Student: The residue that catches my eye is a proline, the first of four in a row in a target loop. The target is a putative NAD(P)H nitroreductase from Actinomycetota, with this sequence: MTVPLTPSDRIAAVDSVIRGRRTCLQVDPDRRVERDVVAELCDLATWAPNHRRTEPWRFAAFDGDGRERLGDCLADALAARGAPPERVTKTRRKYLRAPVVVVVATSLGVDEVDTAERRDAVAAGVQNLLLAATARGLASFWSSVPVPDASELLDLCGFESGARAIAAIYLGHPTGECPPPPRRRAAVGWIS

The starting design is a 64-residue minibinder: MVFSEKLKSFIELLKKSGIDEKLDKAVKEFLEELAKSNMSPEEANEELALRLYNVYERHLNDDD

Predicted structure:
Amino acid sequence: MTVPLTPSDRIAAVDSVIRGRRTCLQVDPDRRVERDVVAELCDLATWAPNHRRTEPWRFAAFDGDGRERLGDCLADALAARGAPPERVTKTRRKYLRAPVVVVVATSLGVDEVDTAERRDAVAAGVQNLLLAATARGLASFWSSVPVPDASELLDLCGFESGARAIAAIYLGHPTGECPPPPRRRAAVGWIS
Amino acid sequence: MVFSEKLKSFIELLKKSGIDEKLDKAVKEFLEELAKSNMSPEEANEELALRLYNVYERHLNDDD
């Protein structure tokens, strides 16, 4: 039986993980991340608050040759839409930079407000995923998706029509230190 | 402009991504703007760090 964390230990653990999470692609693309680890990270994402409990998150994980299929899909979608050849070439190969890429999408709401709230819940879920990865000693990078609602992408991911990708999350075992994000300290306005 | 030790260490860490030329260009452009501004040394170090981090993030996204 493990000893429960004290209140000060819980504070330190959470604060250190939040402060330690950073955008990082210094990973070993040949060192796999186990699929059950990826599944656990995605499950932890679903603990985000979700107004009306719509369960709007969709996950598609790409490893091995799947990363090349993702690149080909998005590159071809960009080419079909007239993107510059340089961008098409870069997109085709960029998902090989980590051993796992997780595409995270949000479902379409019944109106703009519902869709925005679903997006909020999924974004909070992505942050949970990134913190959980950091706690496990994994590096992560949240990239946008260039053609986020393309039917080709949704079909590849197994997502329903109307879904929209909000993240391509790179995951891997770190090989070097990544820069901490600079930031201004938060200002809090108090209203009494 | 006097670069703080924190900013110098931060720049060295960013250079590990192989973006030295992009970083050097951004520093040069910032210094030209700084010469025309009222920014304090502390504000200048903070602002430059934010700009260099943006260069790094754009590089990772291939948004050039």
């Amino acid at each position: 039986m493990t000893v429960p964390l004290t209140p000060s230990d819980r504070i330190a653990a959470v604060d250190s993980v939040i402060r330690g999470r950073r955008t990082c692609l210094q990973v070993d693309p040949d060192r796999r991340v186990e699929r059950d680890v990826v599944a656990e990270l995605c499950d932890l994402a679903t603990w985000a608050p979700n107004h009306r409990r719509t369960e709007p998150w969709r996950f598609a994980a790409f490893d091995g040759d799947g990363r090349e299929r993702l690149g080909d899909c998005l590159a071809d979608a960009l080419a079909a839409r007239g993107a510059p050849p340089e961008r098409v070439t870069k997109t085709r190969r960029k998902y090989l930079r980590a051993p796992v890429v997780v595409v995270v999408a949000t479902s379409l709401g019944v109106d703009e407000v519902d869709t925005a709230e679903r997006r909020d819940a999924v974004a909070a879920g992505v942050q949970n995923l990134l913190l959980a990865a950091t706690a496990r000693g994994l590096a992560s990078f949240w990239s946008s998706v260039p053609v986020p609602d393309a039917s080709e992408l949704l079909d590849l991911c197994g997502f329903e029509s109307g879904a929209r990708a909000i993240a391509a999350i790179y995951l891997g075992h770190p090989t070097g230190e990544c820069p901490p994000p600079p930031r201004r300290r938060a200002a809090v306005g108090w209203i009494s | 402009m006097v670069f703080s030790e924190k900013l110098k260490s931060f720049i060295e860490l960013l250079k590990k991504s192989g973006i030295d030329e992009k970083l050097d260009k951004a520093v040069k452009e910032f210094l030209e703007e700084l010469a025309k501004s009222n920014m304090s040394p502390e504000e200048a170090n903070e602002e430059l760090a934010l700009r260099l981090y943006n260069v790094y993030e754009r590089h990772l996204n291939d948004d050039d």

How do they meet?

Tutor: Every structure and binding effect here is computed, and none is measured. Your proline is target Pro179, and the binder's first and third helices lie against its loop. The end of the third helix reaches target Phe141 and Ser143, on a strand.

Student: Suppose a mutant carries A49M and N61D. What happens to binding?

Tutor: Predicted binding increases, and both swaps carry forward. In the binder's third helix, Met49 touches target Pro182 as alanine does. Binder Asp61 keeps asparagine's hydrogen bond to target Ser143 and adds bonds to Ser144 and, through its own backbone, Lys94. A carboxylate plausibly suits those serines, though neither swap is isolated.

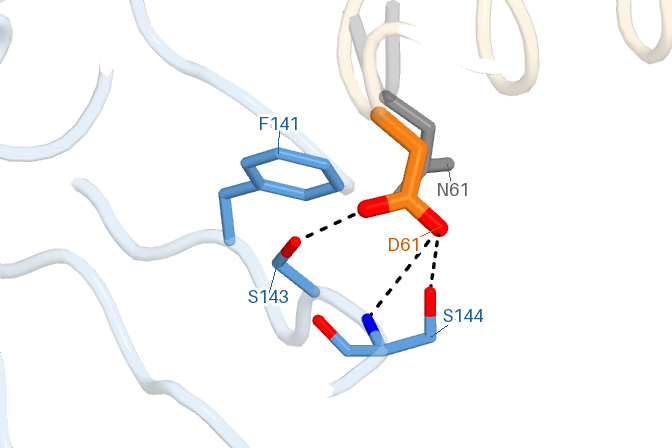
N61D is shown with the old side chain gray, the new one orange, and target Phe141, Ser143 and Ser144 blue. Dashes in these pictures mark polar contacts in a single prediction; the description keeps to bonds found in a majority of the models.

Student: What's the binding outcome of L60I?

Tutor: A predicted reduction from the best design so far, so leucine stays. Binder Ile60 keeps target Phe141 but trades Leu25 for Thr23, and binder Asp61 loses hydrogen bonds. Branching nearer the backbone may displace this end of the helix.

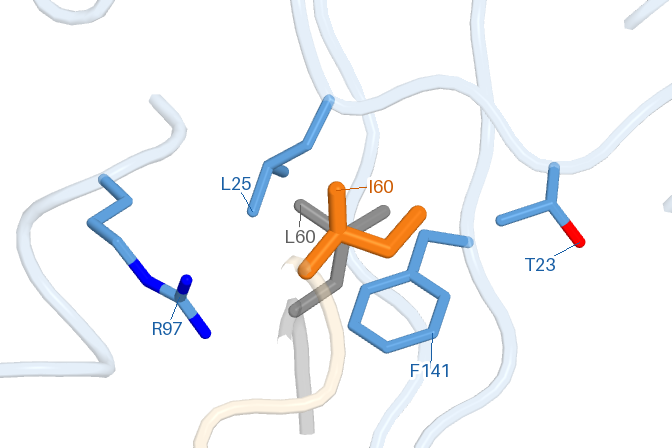
L60I is shown with target Thr23, Leu25, Arg97 and Phe141.

Student: With F10I, L13F and Y53E, does the binder become less sticky?

Tutor: Yes, it is predicted to be less sticky, and all are dropped. In the first helix, binder Phe13 reaches target Arg22, Cys24 and Gln26, while binder Glu53 pairs with that arginine. But binder positions 10, 14, 53 and 56 all leave target Pro179, which may outweigh those gains.

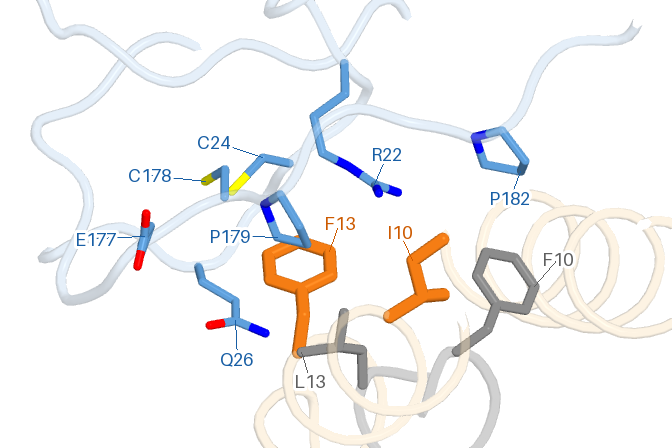
L13F and F10I appear with target residues including Arg22, Gln26, Pro179 and Pro182.

Student: What happens if K16N and D61F go in?

Tutor: Predicted binding falls sharply, so neither is kept. Binder position 16 only grazes the target either way. Binder Phe61 rests on target Phe141, but its ring cannot replace aspartate's hydrogen bonds to the serines, a likely cost.

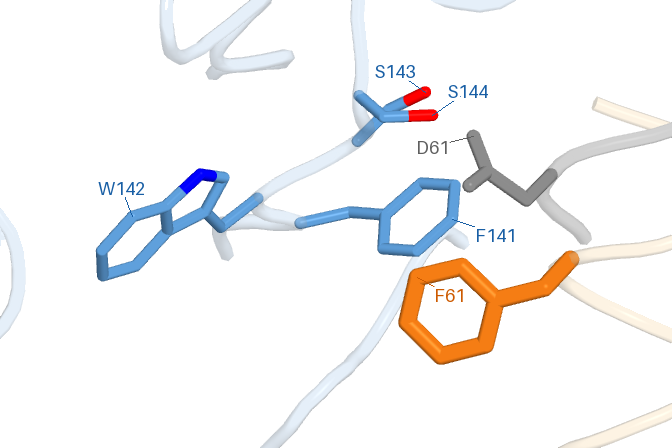
D61F is shown beside target Phe141, Trp142, Ser143 and Ser144.

Student: What's the outcome of E57K?

Tutor: A reduction in modelled binding, so glutamate stays. Binder Glu57 hydrogen-bonds to target Thr23, whereas lysine merely leans on it, and binder Asp61 loses some serine contact. Lysine's inability to accept a hydrogen bond may matter.

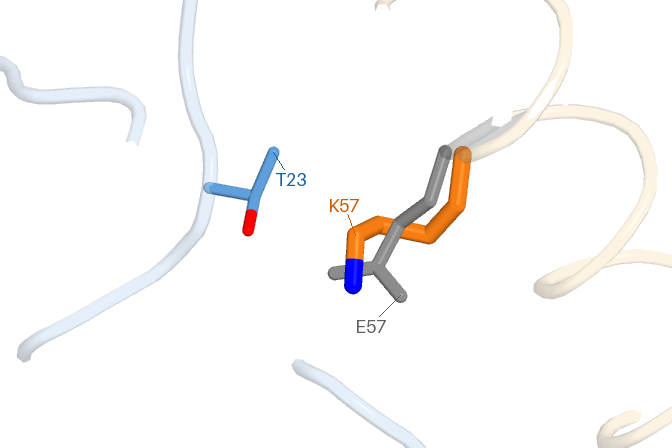
E57K is shown beside target Thr23.

Student: Is the mutant with L13I, E46Y and D61E less sticky?

Tutor: No, it is predicted to be stickier and becomes the best design so far. Binder Ile13 adds contact with target Cys178. Binder Tyr46 lies along target Pro182, Arg183 and Arg184, where glutamate has no steady hold, and binder Glu61 preserves aspartate's hydrogen bonds. Broader packing may help, but salt bridges also shift elsewhere, and no single swap can take the credit.

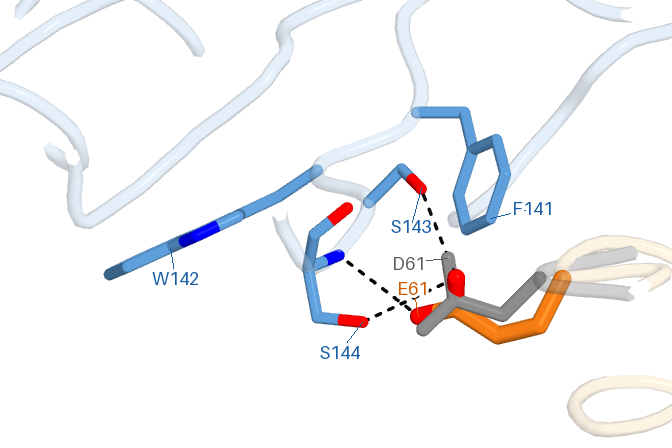
D61E appears with target Phe141, Trp142, Ser143 and Ser144.

Student: Suppose L50T is introduced. What happens?

Tutor: Predicted binding stays about the same, and leucine remains. Binder Leu50 sits against target Pro182, which the smaller threonine hardly reaches. Perhaps its neighbors cover that proline well enough.

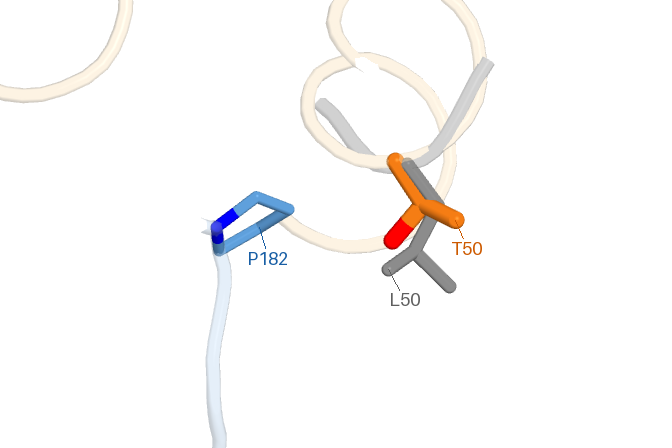
L50T is shown beside target Pro182.

Student: What's the binding outcome of Y46E, Y53V and Y56F?

Tutor: A large predicted reduction, so the tyrosines stay. Binder Glu46 forms a salt bridge with target Arg184 but gives up Pro182 and Arg183. Binder Val53 misses target Pro179 and Pro181, and binder Phe56 lacks the hydroxyl that bonds to target Thr23's backbone. Aromatic rings fit well against prolines, so lost packing and the lost bond may both contribute.

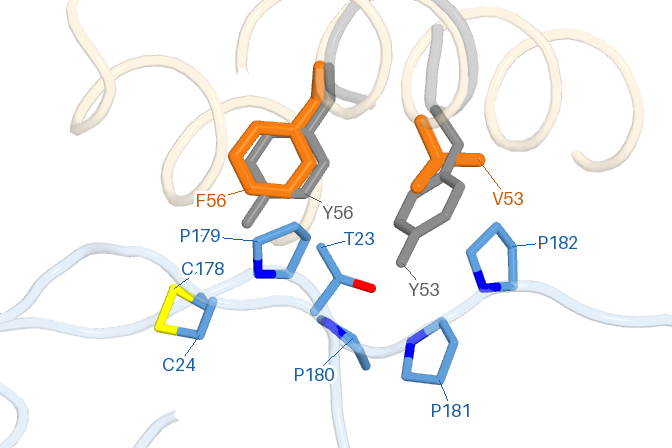
Y56F and Y53V appear with target Thr23, Cys24 and Cys178 through Pro182.

Student: With K6Y, Y46V and E61K, does the binder lose stickiness?

Tutor: Yes, it is predicted to, and none is kept. Binder position 6 remains at the fringe, while binder Val46 touches only target Arg184. Binder Lys61 loses the serine hydrogen bonds, and its positive charge may be unwelcome near target Lys94.

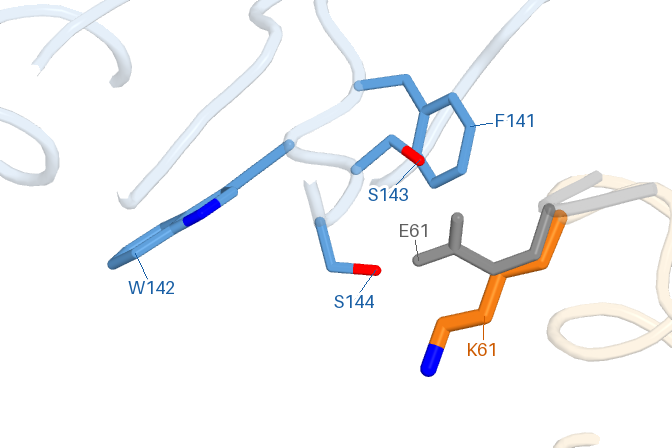
E61K is shown with target Phe141, Trp142, Ser143 and Ser144.

Student: What happens to binding with L14V, E43W and Y56F?

Tutor: Predicted binding decreases greatly, and the mutant is set aside. Beforehand, binder Leu14 and Tyr56 touch target Pro179, the tyrosine bonds to target Thr23, and binder Glu43 skims target Arg184. The mutant cannot be placed reliably on the target, so there are no new contacts to explain the drop.

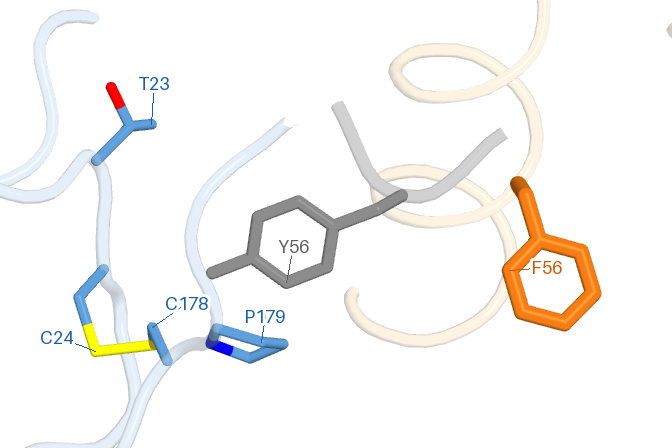
Y56F is shown with target Thr23, Cys24, Cys178 and Pro179.

Student: What's the outcome of I13L, Y46D and E61N?

Tutor: A reduction in computed binding, so none carries forward. Binder Leu13 loses target Cys178, and binder Asp46 finds no lasting partner. Binder Asn61 bonds to target Ser143 but no longer to Ser144 or Lys94. Any of these losses could contribute.

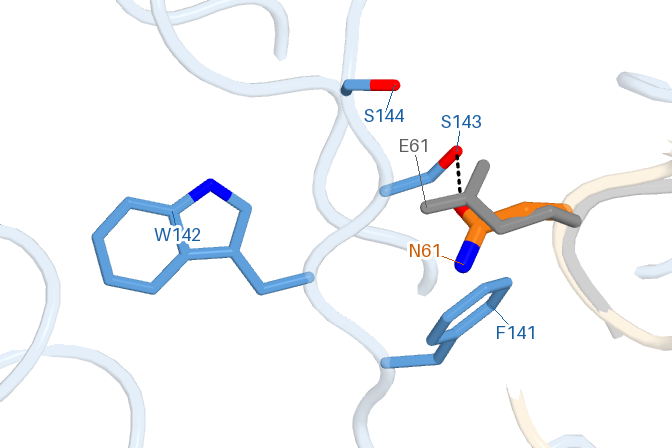
E61N appears beside target Phe141, Trp142, Ser143 and Ser144.

Student: Do E57V and L60N make the binder less sticky?

Tutor: Yes, far less sticky in the prediction, and both are dropped. Binder position 57 makes little contact before or after. Binder Asn60 keeps target Phe141 and Arg97 but loses Thr23 and Leu25, suggesting that a polar amide fills this patch poorly.

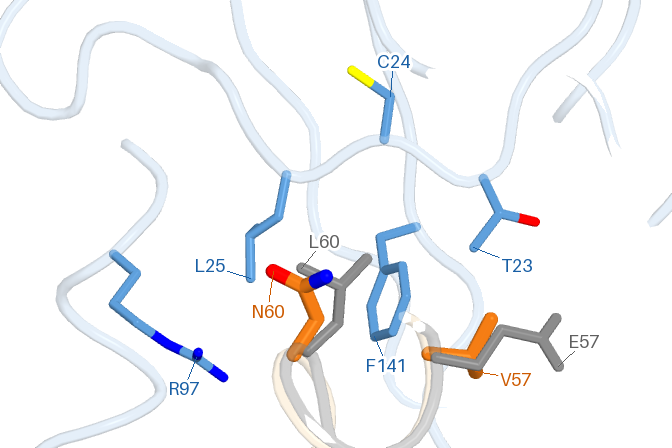
L60N and E57V appear with target Thr23, Cys24, Leu25, Arg97 and Phe141.

Student: Suppose L60E goes in alone. What happens?

Tutor: Predicted binding drops steeply, so leucine stays. Binder Glu60 retains its backbone hydrogen bond to target Arg97 but loses the packing against Thr23, Leu25 and Phe141. The binder's first helix also sheds contacts. This largely greasy patch probably tolerates charge badly.

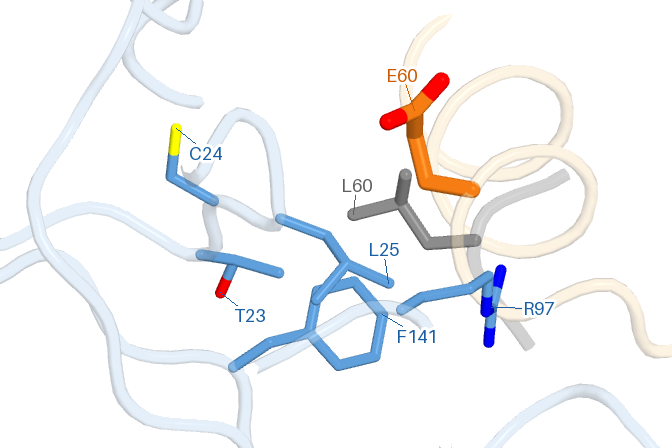
L60E is shown with target Thr23, Cys24, Leu25, Arg97 and Phe141.

Student: What's the binding outcome of Y46W and E61H?

Tutor: A predicted reduction, and neither is kept. Binder Trp46 touches the same residues as tyrosine. Binder His61 still lies against target Phe141 and Ser143 but makes no serine hydrogen bonds. That seems the likelier cause, although the swaps are not separated.

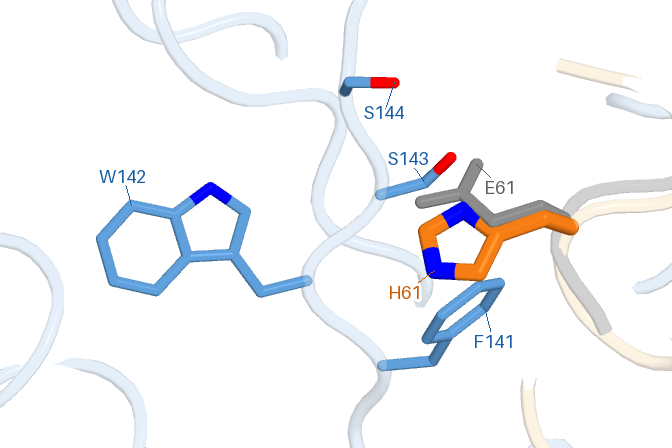
E61H appears with target Phe141, Trp142, Ser143 and Ser144.

Student: With K16N alone, does the binder become less sticky?

Tutor: No, it is predicted to be stickier, giving a new best design so far. In the first helix, binder Lys16's salt bridge to target Glu177 gives way to a hydrogen bond from asparagine to that residue's backbone. Binder Asn16's own backbone also bonds to target Gln26. A short amide may fit more closely here, so the poor showing of K16N with D61F probably reflects the phenylalanine, though the backgrounds differ.

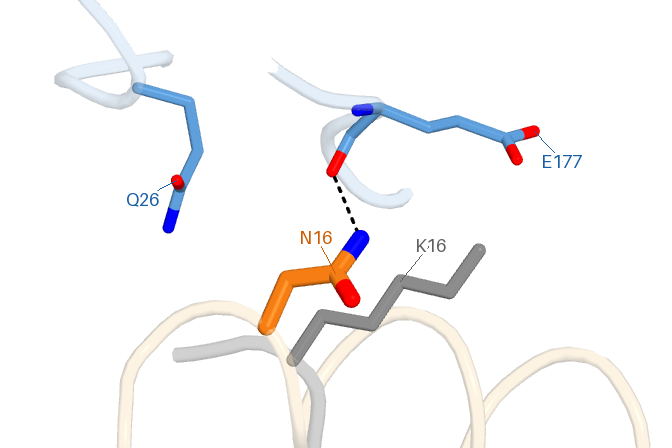
K16N is shown beside target Gln26 and Glu177.

Student: What happens if Y53I is introduced?

Tutor: Modelled binding decreases, so tyrosine stays. Binder Ile53 keeps target Pro179 and Pro182 but misses Pro181. A broad ring seems to span the prolines better than a compact, branched side chain.

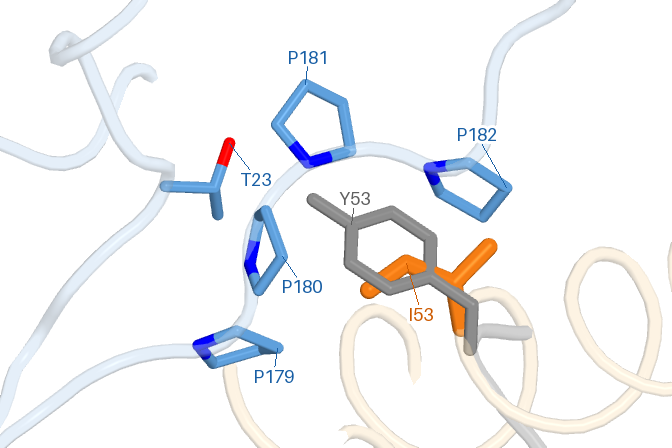
Y53I appears with target Thr23 and Pro179 through Pro182.

Student: What's the outcome of L14E?

Tutor: A predicted reduction, and leucine remains. Binder position 14 touches target Pro179 either way, while the distant binder Asp63 loses its salt bridge to target Arg87. The contacts offer no clear explanation, though placing a charge against a proline ring may be costly.

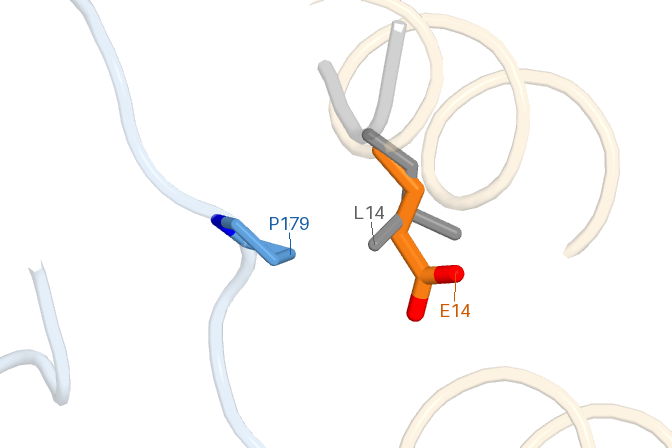
L14E is shown beside target Pro179.

Student: Which design is best overall?

Tutor: The one carrying L13I, K16N, E46Y, A49M and N61E relative to the start, with far better predicted binding. Its sequence is: MVFSEKLKSFIEILKNSGIDEKLDKAVKEFLEELAKSNMSPEEANYELMLRLYNVYERHLEDDD

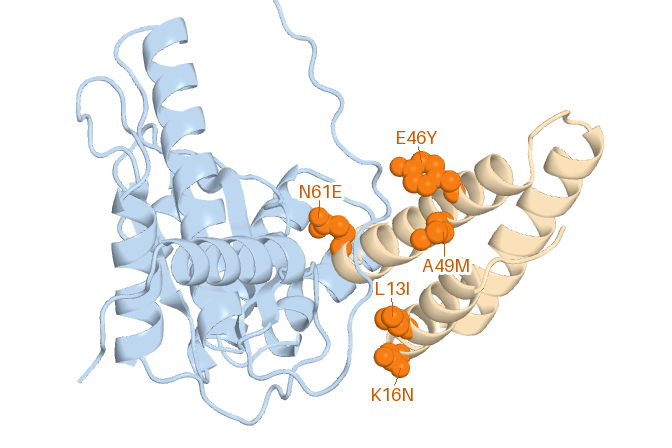
The final complex shows the target in pale blue and the binder in pale orange, with side chains that differ from the start as orange spheres.

Student: So what does this target want from a binder?

Tutor: The predictions favor hydrophobic and aromatic cover for target Pro179 through Pro182, supplied by binder Phe10, Ile13, Leu14, Tyr46, Met49, Tyr53 and Tyr56. Single swaps support Leu14 and Tyr53, while evidence for the others comes from combined changes. Binder position 50 tolerates threonine.

They also favor leucine at binder position 60, against target Leu25 and Phe141, and a carboxylate at binder position 61, facing target Ser143 and Ser144. Binder Asn16 and Tyr56 add hydrogen bonds to the target's backbone, and the binder's acidic tail meets target Arg87, Lys90 and Lys94.

On the binder, they disfavor isoleucine, asparagine or glutamate at 60, glutamate at 14, lysine at 57, losing the acid at 61, and trading the rings over the prolines for smaller or charged side chains.